The target is a DnaJ family molecular chaperone from the Rhizobium/Agrobacterium group, possibly a single domain of it. Its site is mostly helical, with charged side chains surrounding a few hydrophobic ones.

Target sequence: MDLQRRKLKVLEAKAFETLDLSPDATPEEIRSRYKQRLKMHHPDANHGERNSEDELRASIDAHKILKLNGFC

Starting antibody Fv: VH: DVQLVESGGGLVQPGGSRKLSCAASGFTFDDDFMHWVRQAPEMGLEWVAYILSDIDFTYYGDTVKGRFTISRDNPKNTLFLQMTSLRSEDTAMYYCAREGDPFSDSYEALHYWGQGTSVTVSS VL: NIMLTQSPSSLAVSAGERVTMSCKSTQSLLSESKGKNRLAWYQQKPGQSPKLLIYWASTRASGVPDRFTGSGSGTDFTLTINSVQPEDLAVYYCHQNWFPRTFGGGTKLEIK

Every structure and binding verdict here comes from computation, not experiment. Binder residues are marked HC (heavy chain) or LC (light chain), and unmarked residues belong to the target. Numbering is sequential along each chain. Each variant is built on the incumbent, the best design so far, and its changes carry forward only if it outranks that design.

What happens with HC F57→L + Y59→R + F103→Y?

Prediction: Computed binding goes down. The smaller HC L57 loses L38, while HC R59 trades contact with H42 and D44 for a salt bridge to E53. HC Y103 keeps its hydrophobic partners and adds L11, so the lost CDR-H2 rings are the likelier cause.

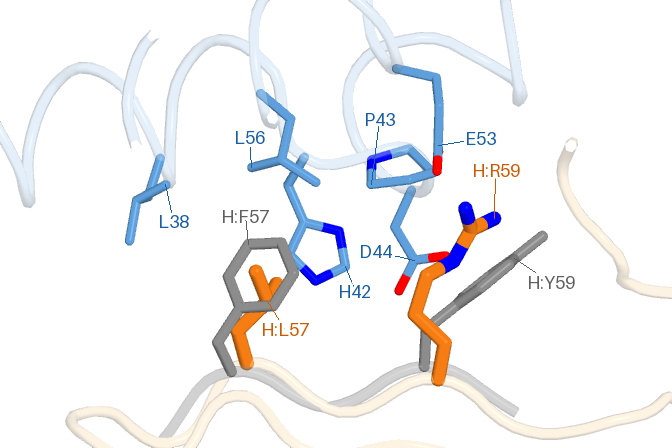
HC F57→L + Y59→R near L38, H42 and E53, with old side chains gray, new ones orange and target residues blue. These views use one predicted model apiece and draw its polar contacts as dashes; the text counts only contacts that most of the models share.

How does HC L52→Y + T58→I + Y59→G + LC F99→Y fare?

Prediction: It is expected to hurt. Glycine removes the HC Y59 ring that lay against H42, P43 and D44, and LC Y99 loses G48. HC Y52 gains a hydrogen bond to target Y34 but leaves L38. The new bond apparently cannot repay the lost packing.

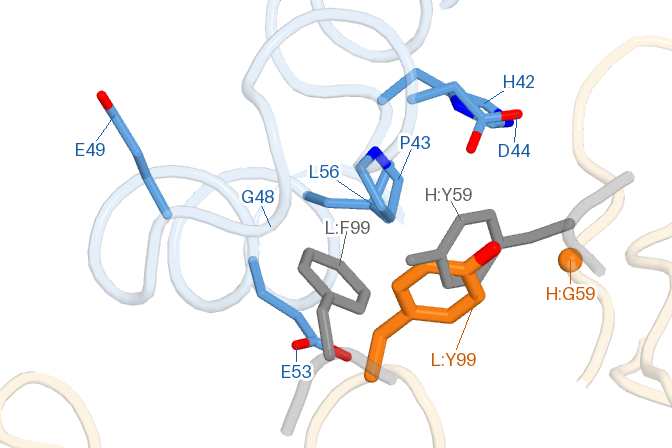
LC F99→Y + HC Y59→G beside H42, P43, D44 and G48.

What about HC D30→Q + D54→A + LC W98→F + F99→V?

Prediction: The set is predicted to be harmful. Neutral HC Q30 gives up the salt bridge to K67. LC F98 keeps R50 but no longer reaches E53 or D54, while LC V99 shifts to E53. Tryptophan's broader face may matter, though no change is isolated.

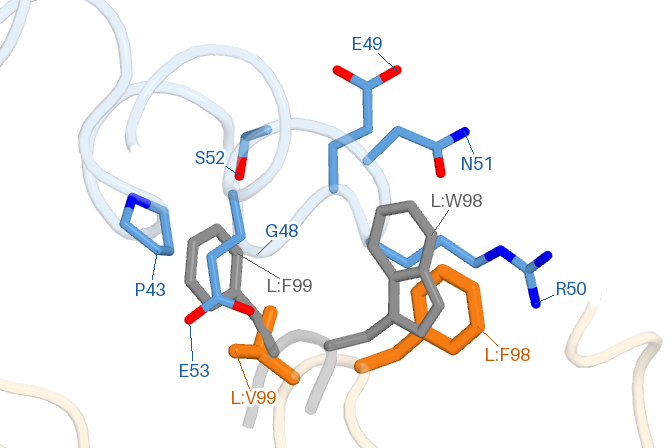
LC F99→V + W98→F near P43, R50 and E53.

What follows from HC D30→L + Y59→R + F103→L + LC R38→N?

Prediction: Computed binding goes down sharply. HC R59 again abandons H42 and D44, and HC L103 loses L68. The salt bridges from HC D30 to K67 and from LC R38 to D54 also vanish. Losses across the site probably add up.

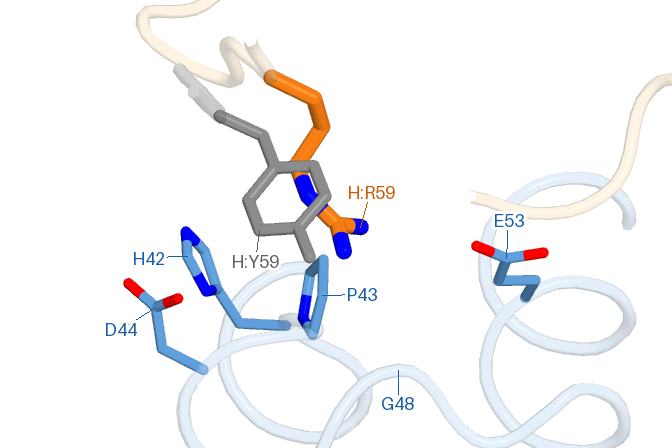
HC Y59→R among H42, P43, D44 and E53.

Where does HC D30→F + F33→G + E99→K + LC S28→Y lead?

Prediction: It is expected to hurt badly. No reliable bound structure emerges, so only the old contacts offer clues. HC F33 rested against R57 and I60, and HC E99 paired with R57. Removing the ring and placing a positive charge beside that arginine plausibly disrupts the center of the interface.

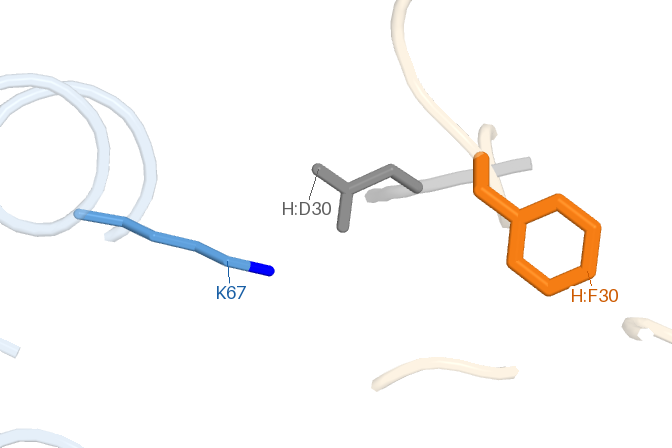
HC D30→F near K67, with the variant overlaid on the incumbent's pose.

What would you expect of HC F33→W + F103→N + LC S31→M?

Prediction: A large drop in computed binding. The complex cannot be placed with confidence. Tryptophan may crowd R57 and I60, asparagine is a polar substitute beside I65 and L68, and methionine cannot reproduce serine's hydrogen bond to D54.

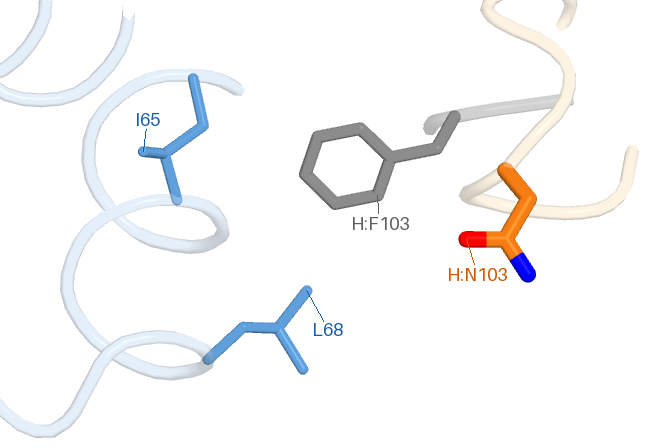
HC F103→N near I65 and L68, superimposed on the incumbent's pose.

How about HC Y50→F + I55→V + LC F99→V?

Prediction: These changes are predicted to be harmless but no help, so the incumbent stays. HC Y50 had only grazed the target, and HC V55 keeps L38 while losing Y34 and K35. LC V99 retains P43 and gains a backbone hydrogen bond with E53, as LC R101 loses its bridge there. Gains and losses seem to cancel.

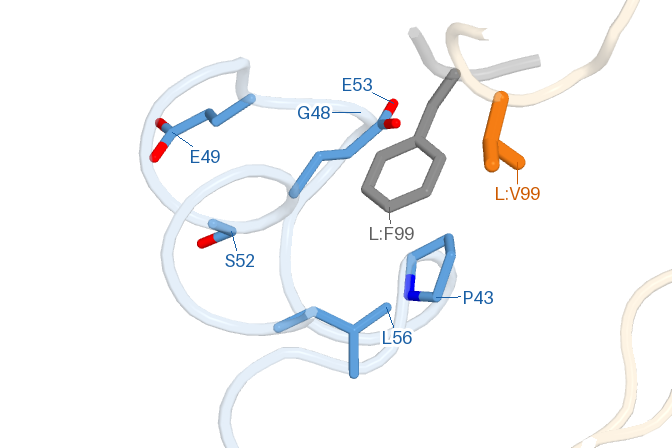
LC F99→V beside P43, G48 and E53.

What does HC Y50→F + F57→S + LC L30→Y + R101→S do?

Prediction: Computed binding falls. HC S57 hydrogen-bonds to H42 but leaves L38 and L56, hydrophobic residues that suit a phenyl ring. LC Y30 loses the backbone bond to R50, and LC S101 the bridge to E53. That bridge also disappeared in the previous variant at no net cost, making the ring a stronger suspect.

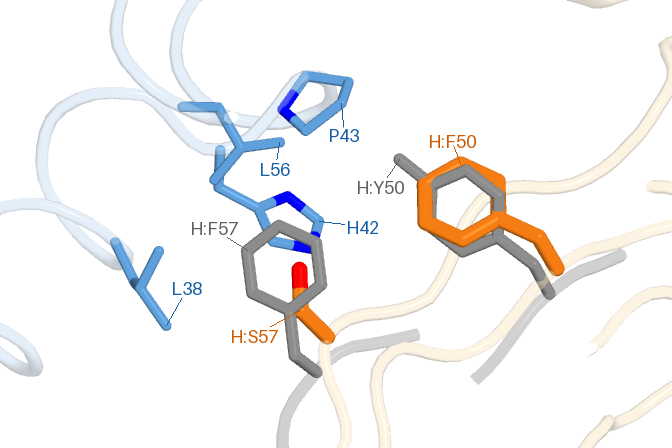
HC F57→S + Y50→F near L38, H42, P43 and L56.

What comes of HC D30→S + I55→V + S106→G?

Prediction: It is expected to help, and becomes the incumbent. HC S30 loses the K67 salt bridge, HC V55 keeps K35 and L38 but not Y34, and HC position 106 has no steady contact before or after. The contacts do not explain this gain.

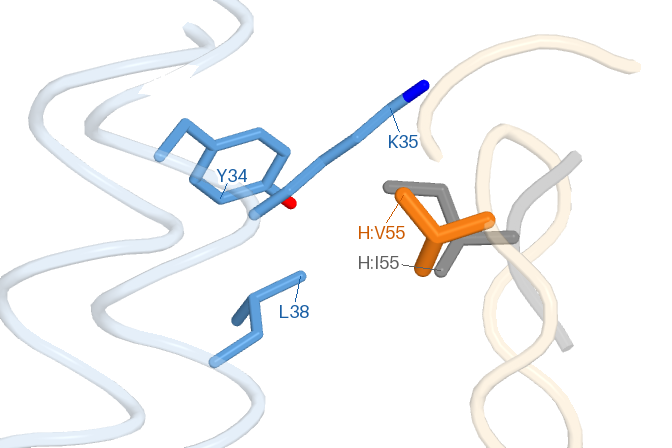
HC I55→V beside target Y34, K35 and L38.

How does HC S30→E + E108→W + LC S28→Y compare?

Prediction: It is predicted to be very harmful. HC E30 restores the K67 bridge, and LC Y28 keeps the backbone bond to R50. However, HC W108 hardly meets R57, and HC Y107 loses its hold on D61. Replacing an acid near R57 with a bulky ring may displace CDR-H3.

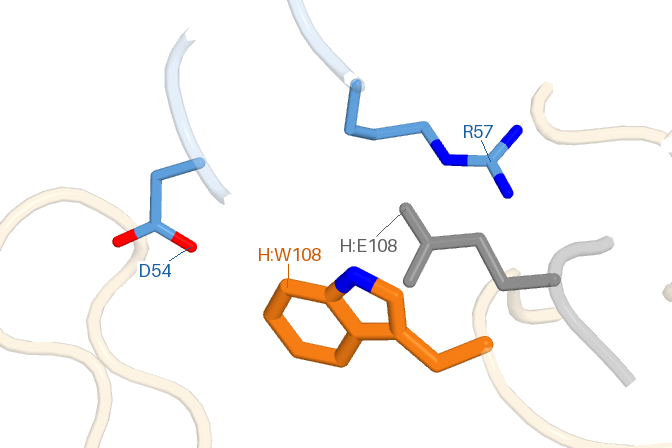
HC E108→W near target D54 and R57.

And HC E108→G + LC L29→V + L30→F?

Prediction: Computed binding goes down. The light-chain changes leave their contacts with R50 much as they were, while HC G108 largely loses R57. New contacts form elsewhere, but the result suggests that the glutamate is worth more.

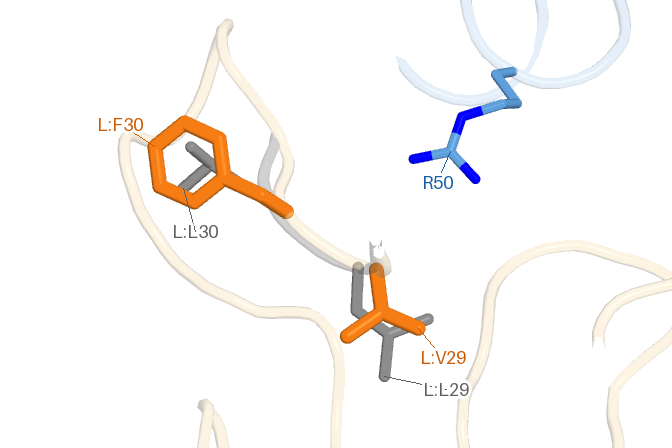
LC L30→F + L29→V beside R50.

What is the effect of HC Y59→R + P102→A + F103→W + E108→Q?

Prediction: The combination is expected to hurt greatly. With no dependable model of the complex, the new contacts are unknown. The old residues touched P43, K64, I65 and R57 respectively, so several parts of the interface may be disturbed at once.

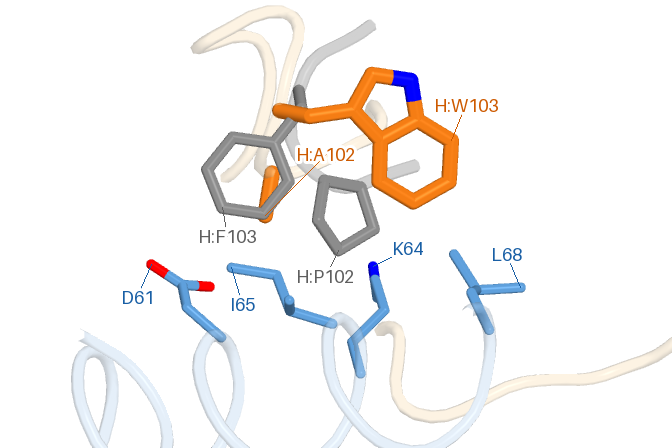
HC F103→W + P102→A near D61, K64, I65 and L68.

What happens with LC K34→Y + T59→N + F99→P?

Prediction: Computed binding goes up, and these changes carry forward. LC Y34 exchanges lysine's D61 salt bridge for packing along D54, R57 and A58, plus a hydrogen bond to the A58 backbone. LC P99 sits against P43 and E53, while LC N59 makes no lasting contact. Laying a ring along the helix is a plausible benefit, but the credit cannot be divided.

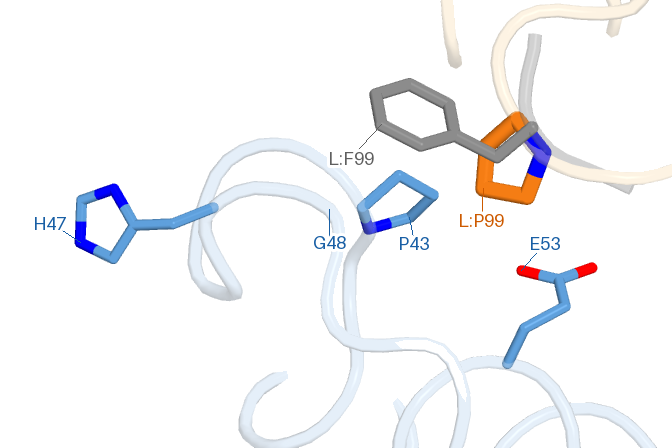
LC F99→P among P43, H47, G48 and E53.

What about HC L52→I + F57→R + P102→L?

Prediction: Computed binding drops steeply. The bound arrangement is uncertain. Arginine brings charge to where HC F57 covered L38, H42 and L56, a likely mismatch, and the other changes could unsettle packing at I60 and K64.

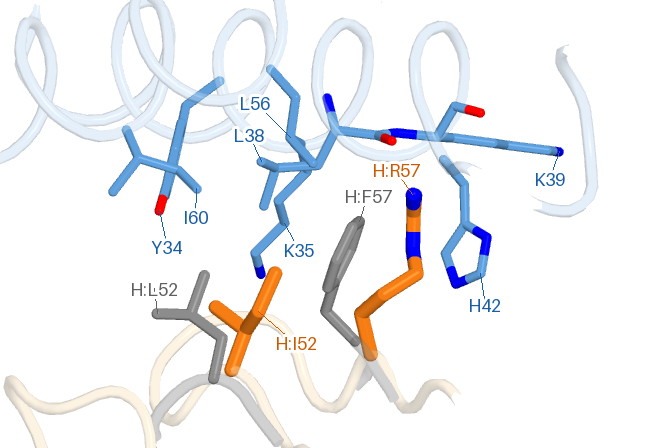
HC F57→R + L52→I near L38, H42, L56 and I60, overlaid on the incumbent's pose.

How does HC G100→A + F103→L + Y107→G + LC S33→Y fare?

Prediction: It is predicted to be helpful, and takes over as incumbent. HC G107 gives up D61, but LC Y33 now hydrogen-bonds to that acid and lies along D54, R57, A58 and D61. One chain's tyrosine seems to take over from the other's. HC L103 touches D61 and I65, HC A100 has no steady partner, and HC D101 gains a salt bridge to K64.

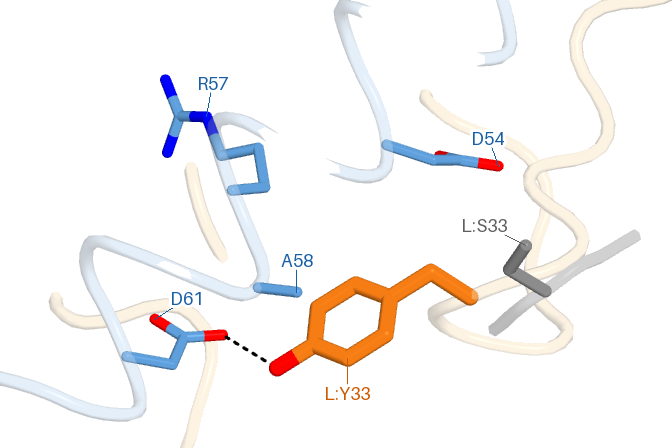
LC S33→Y beside target D54, R57, A58 and D61.

What would you expect of HC P102→F + LC L30→Y + G35→K?

Prediction: Computed binding holds about level, and the incumbent stays. HC F102 settles against D61, K64 and I65, which proline at most brushed. Meanwhile HC L103 and LC Y34 lose contacts with D61, and LC Y30 loses the backbone bond to R50, perhaps offsetting the new packing.

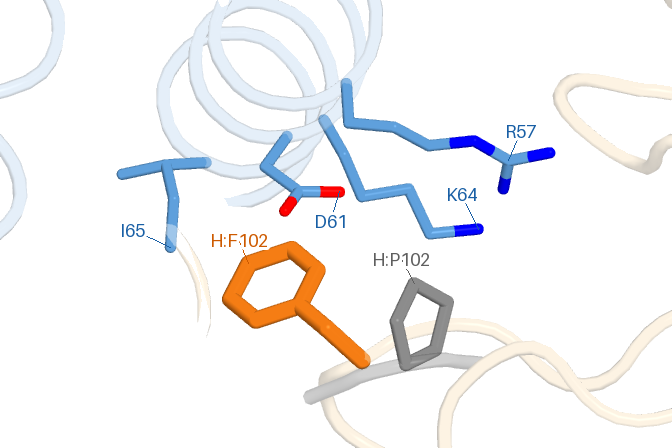
HC P102→F near R57, D61, K64 and I65.

Where does HC P102→I + LC S28→R + L30→G lead?

Prediction: It is predicted to be harmless, without displacing the incumbent. HC I102 meets D61, K64 and I65 as HC L103 leaves D61 and I65, so these neighbors may compete for one surface. LC R28 retains the backbone bond to R50, LC G30 does not, and HC E108 loses its bridge to R57.

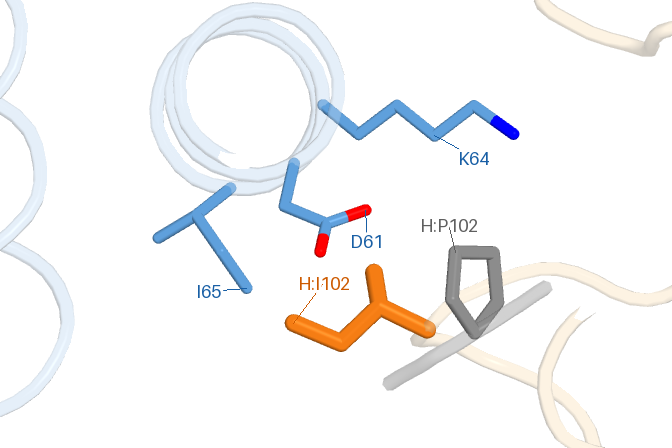
HC P102→I near D61, K64 and I65, with the old binder overlaid on the new pose.

What does HC L52→A + D54→Y + F57→D + LC W98→R do?

Prediction: It is expected to hurt severely. No trustworthy complex is found, but the old contacts suggest reasons. Alanine shrinks the side chain against I60, and tyrosine removes an acid paired with K67. Aspartate puts charge beside L38 and L56, while arginine replaces a ring next to positively charged R50.

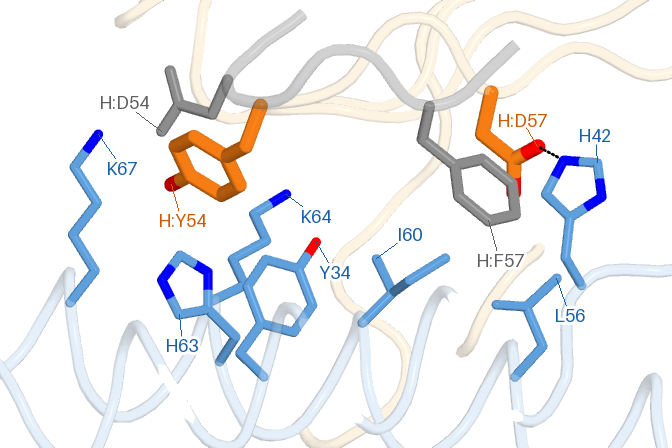
HC F57→D + D54→Y near H42, L56, I60 and K67.

The best design overall carries HC D30→S + I55→V + G100→A + F103→L + S106→G + Y107→G + LC S33→Y + K34→Y + T59→N + F99→P. Its predicted binding is far better than that of the starting design, and its interface is modelled with confidence.

Final sequences: VH: DVQLVESGGGLVQPGGSRKLSCAASGFTFSDDFMHWVRQAPEMGLEWVAYILSDVDFTYYGDTVKGRFTISRDNPKNTLFLQMTSLRSEDTAMYYCAREADPLSDGGEALHYWGQGTSVTVSS VL: NIMLTQSPSSLAVSAGERVTMSCKSTQSLLSEYYGKNRLAWYQQKPGQSPKLLIYWASNRASGVPDRFTGSGSGTDFTLTINSVQPEDLAVYYCHQNWPPRTFGGGTKLEIK

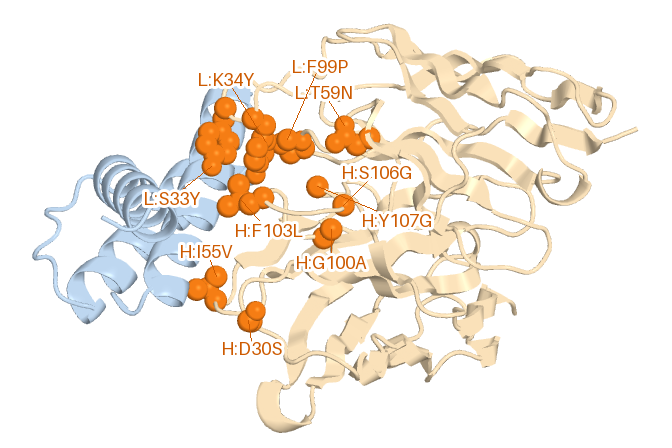
The whole final complex, with the target pale blue, the binder pale orange and side chains that differ from the start as orange spheres.

The predictions favor aromatic cover along the target's helices. Tyrosines at LC 33 and 34 touch R57 and hydrogen-bond to D61, although each arrived alongside other changes. HC F33 covers R57 and I60, HC F57 covers L38, H42 and L56, HC Y59 lies over H42 to D44, and LC W98 spans R50, E53 and D54. Every variant replacing one of these last four ranks lower, always with other changes present.

They also favor acids facing the target's basic residues, especially HC E99 and HC E108 around R57, supported by HC D101 at K64 and HC D54 at K67. CDR-L1 holds R50 through backbone hydrogen bonds. Smaller nonpolar residues can serve at HC 55, HC 103 and LC 99, HC 30 need not be acidic, and variants with more bulk at HC 102 bring no net gain.

What the predictions discourage is putting charged or small polar side chains against L38 and L56, removing the ring over P43, or stripping away the negative charge around R57. A new salt bridge elsewhere does not appear to make up for such losses.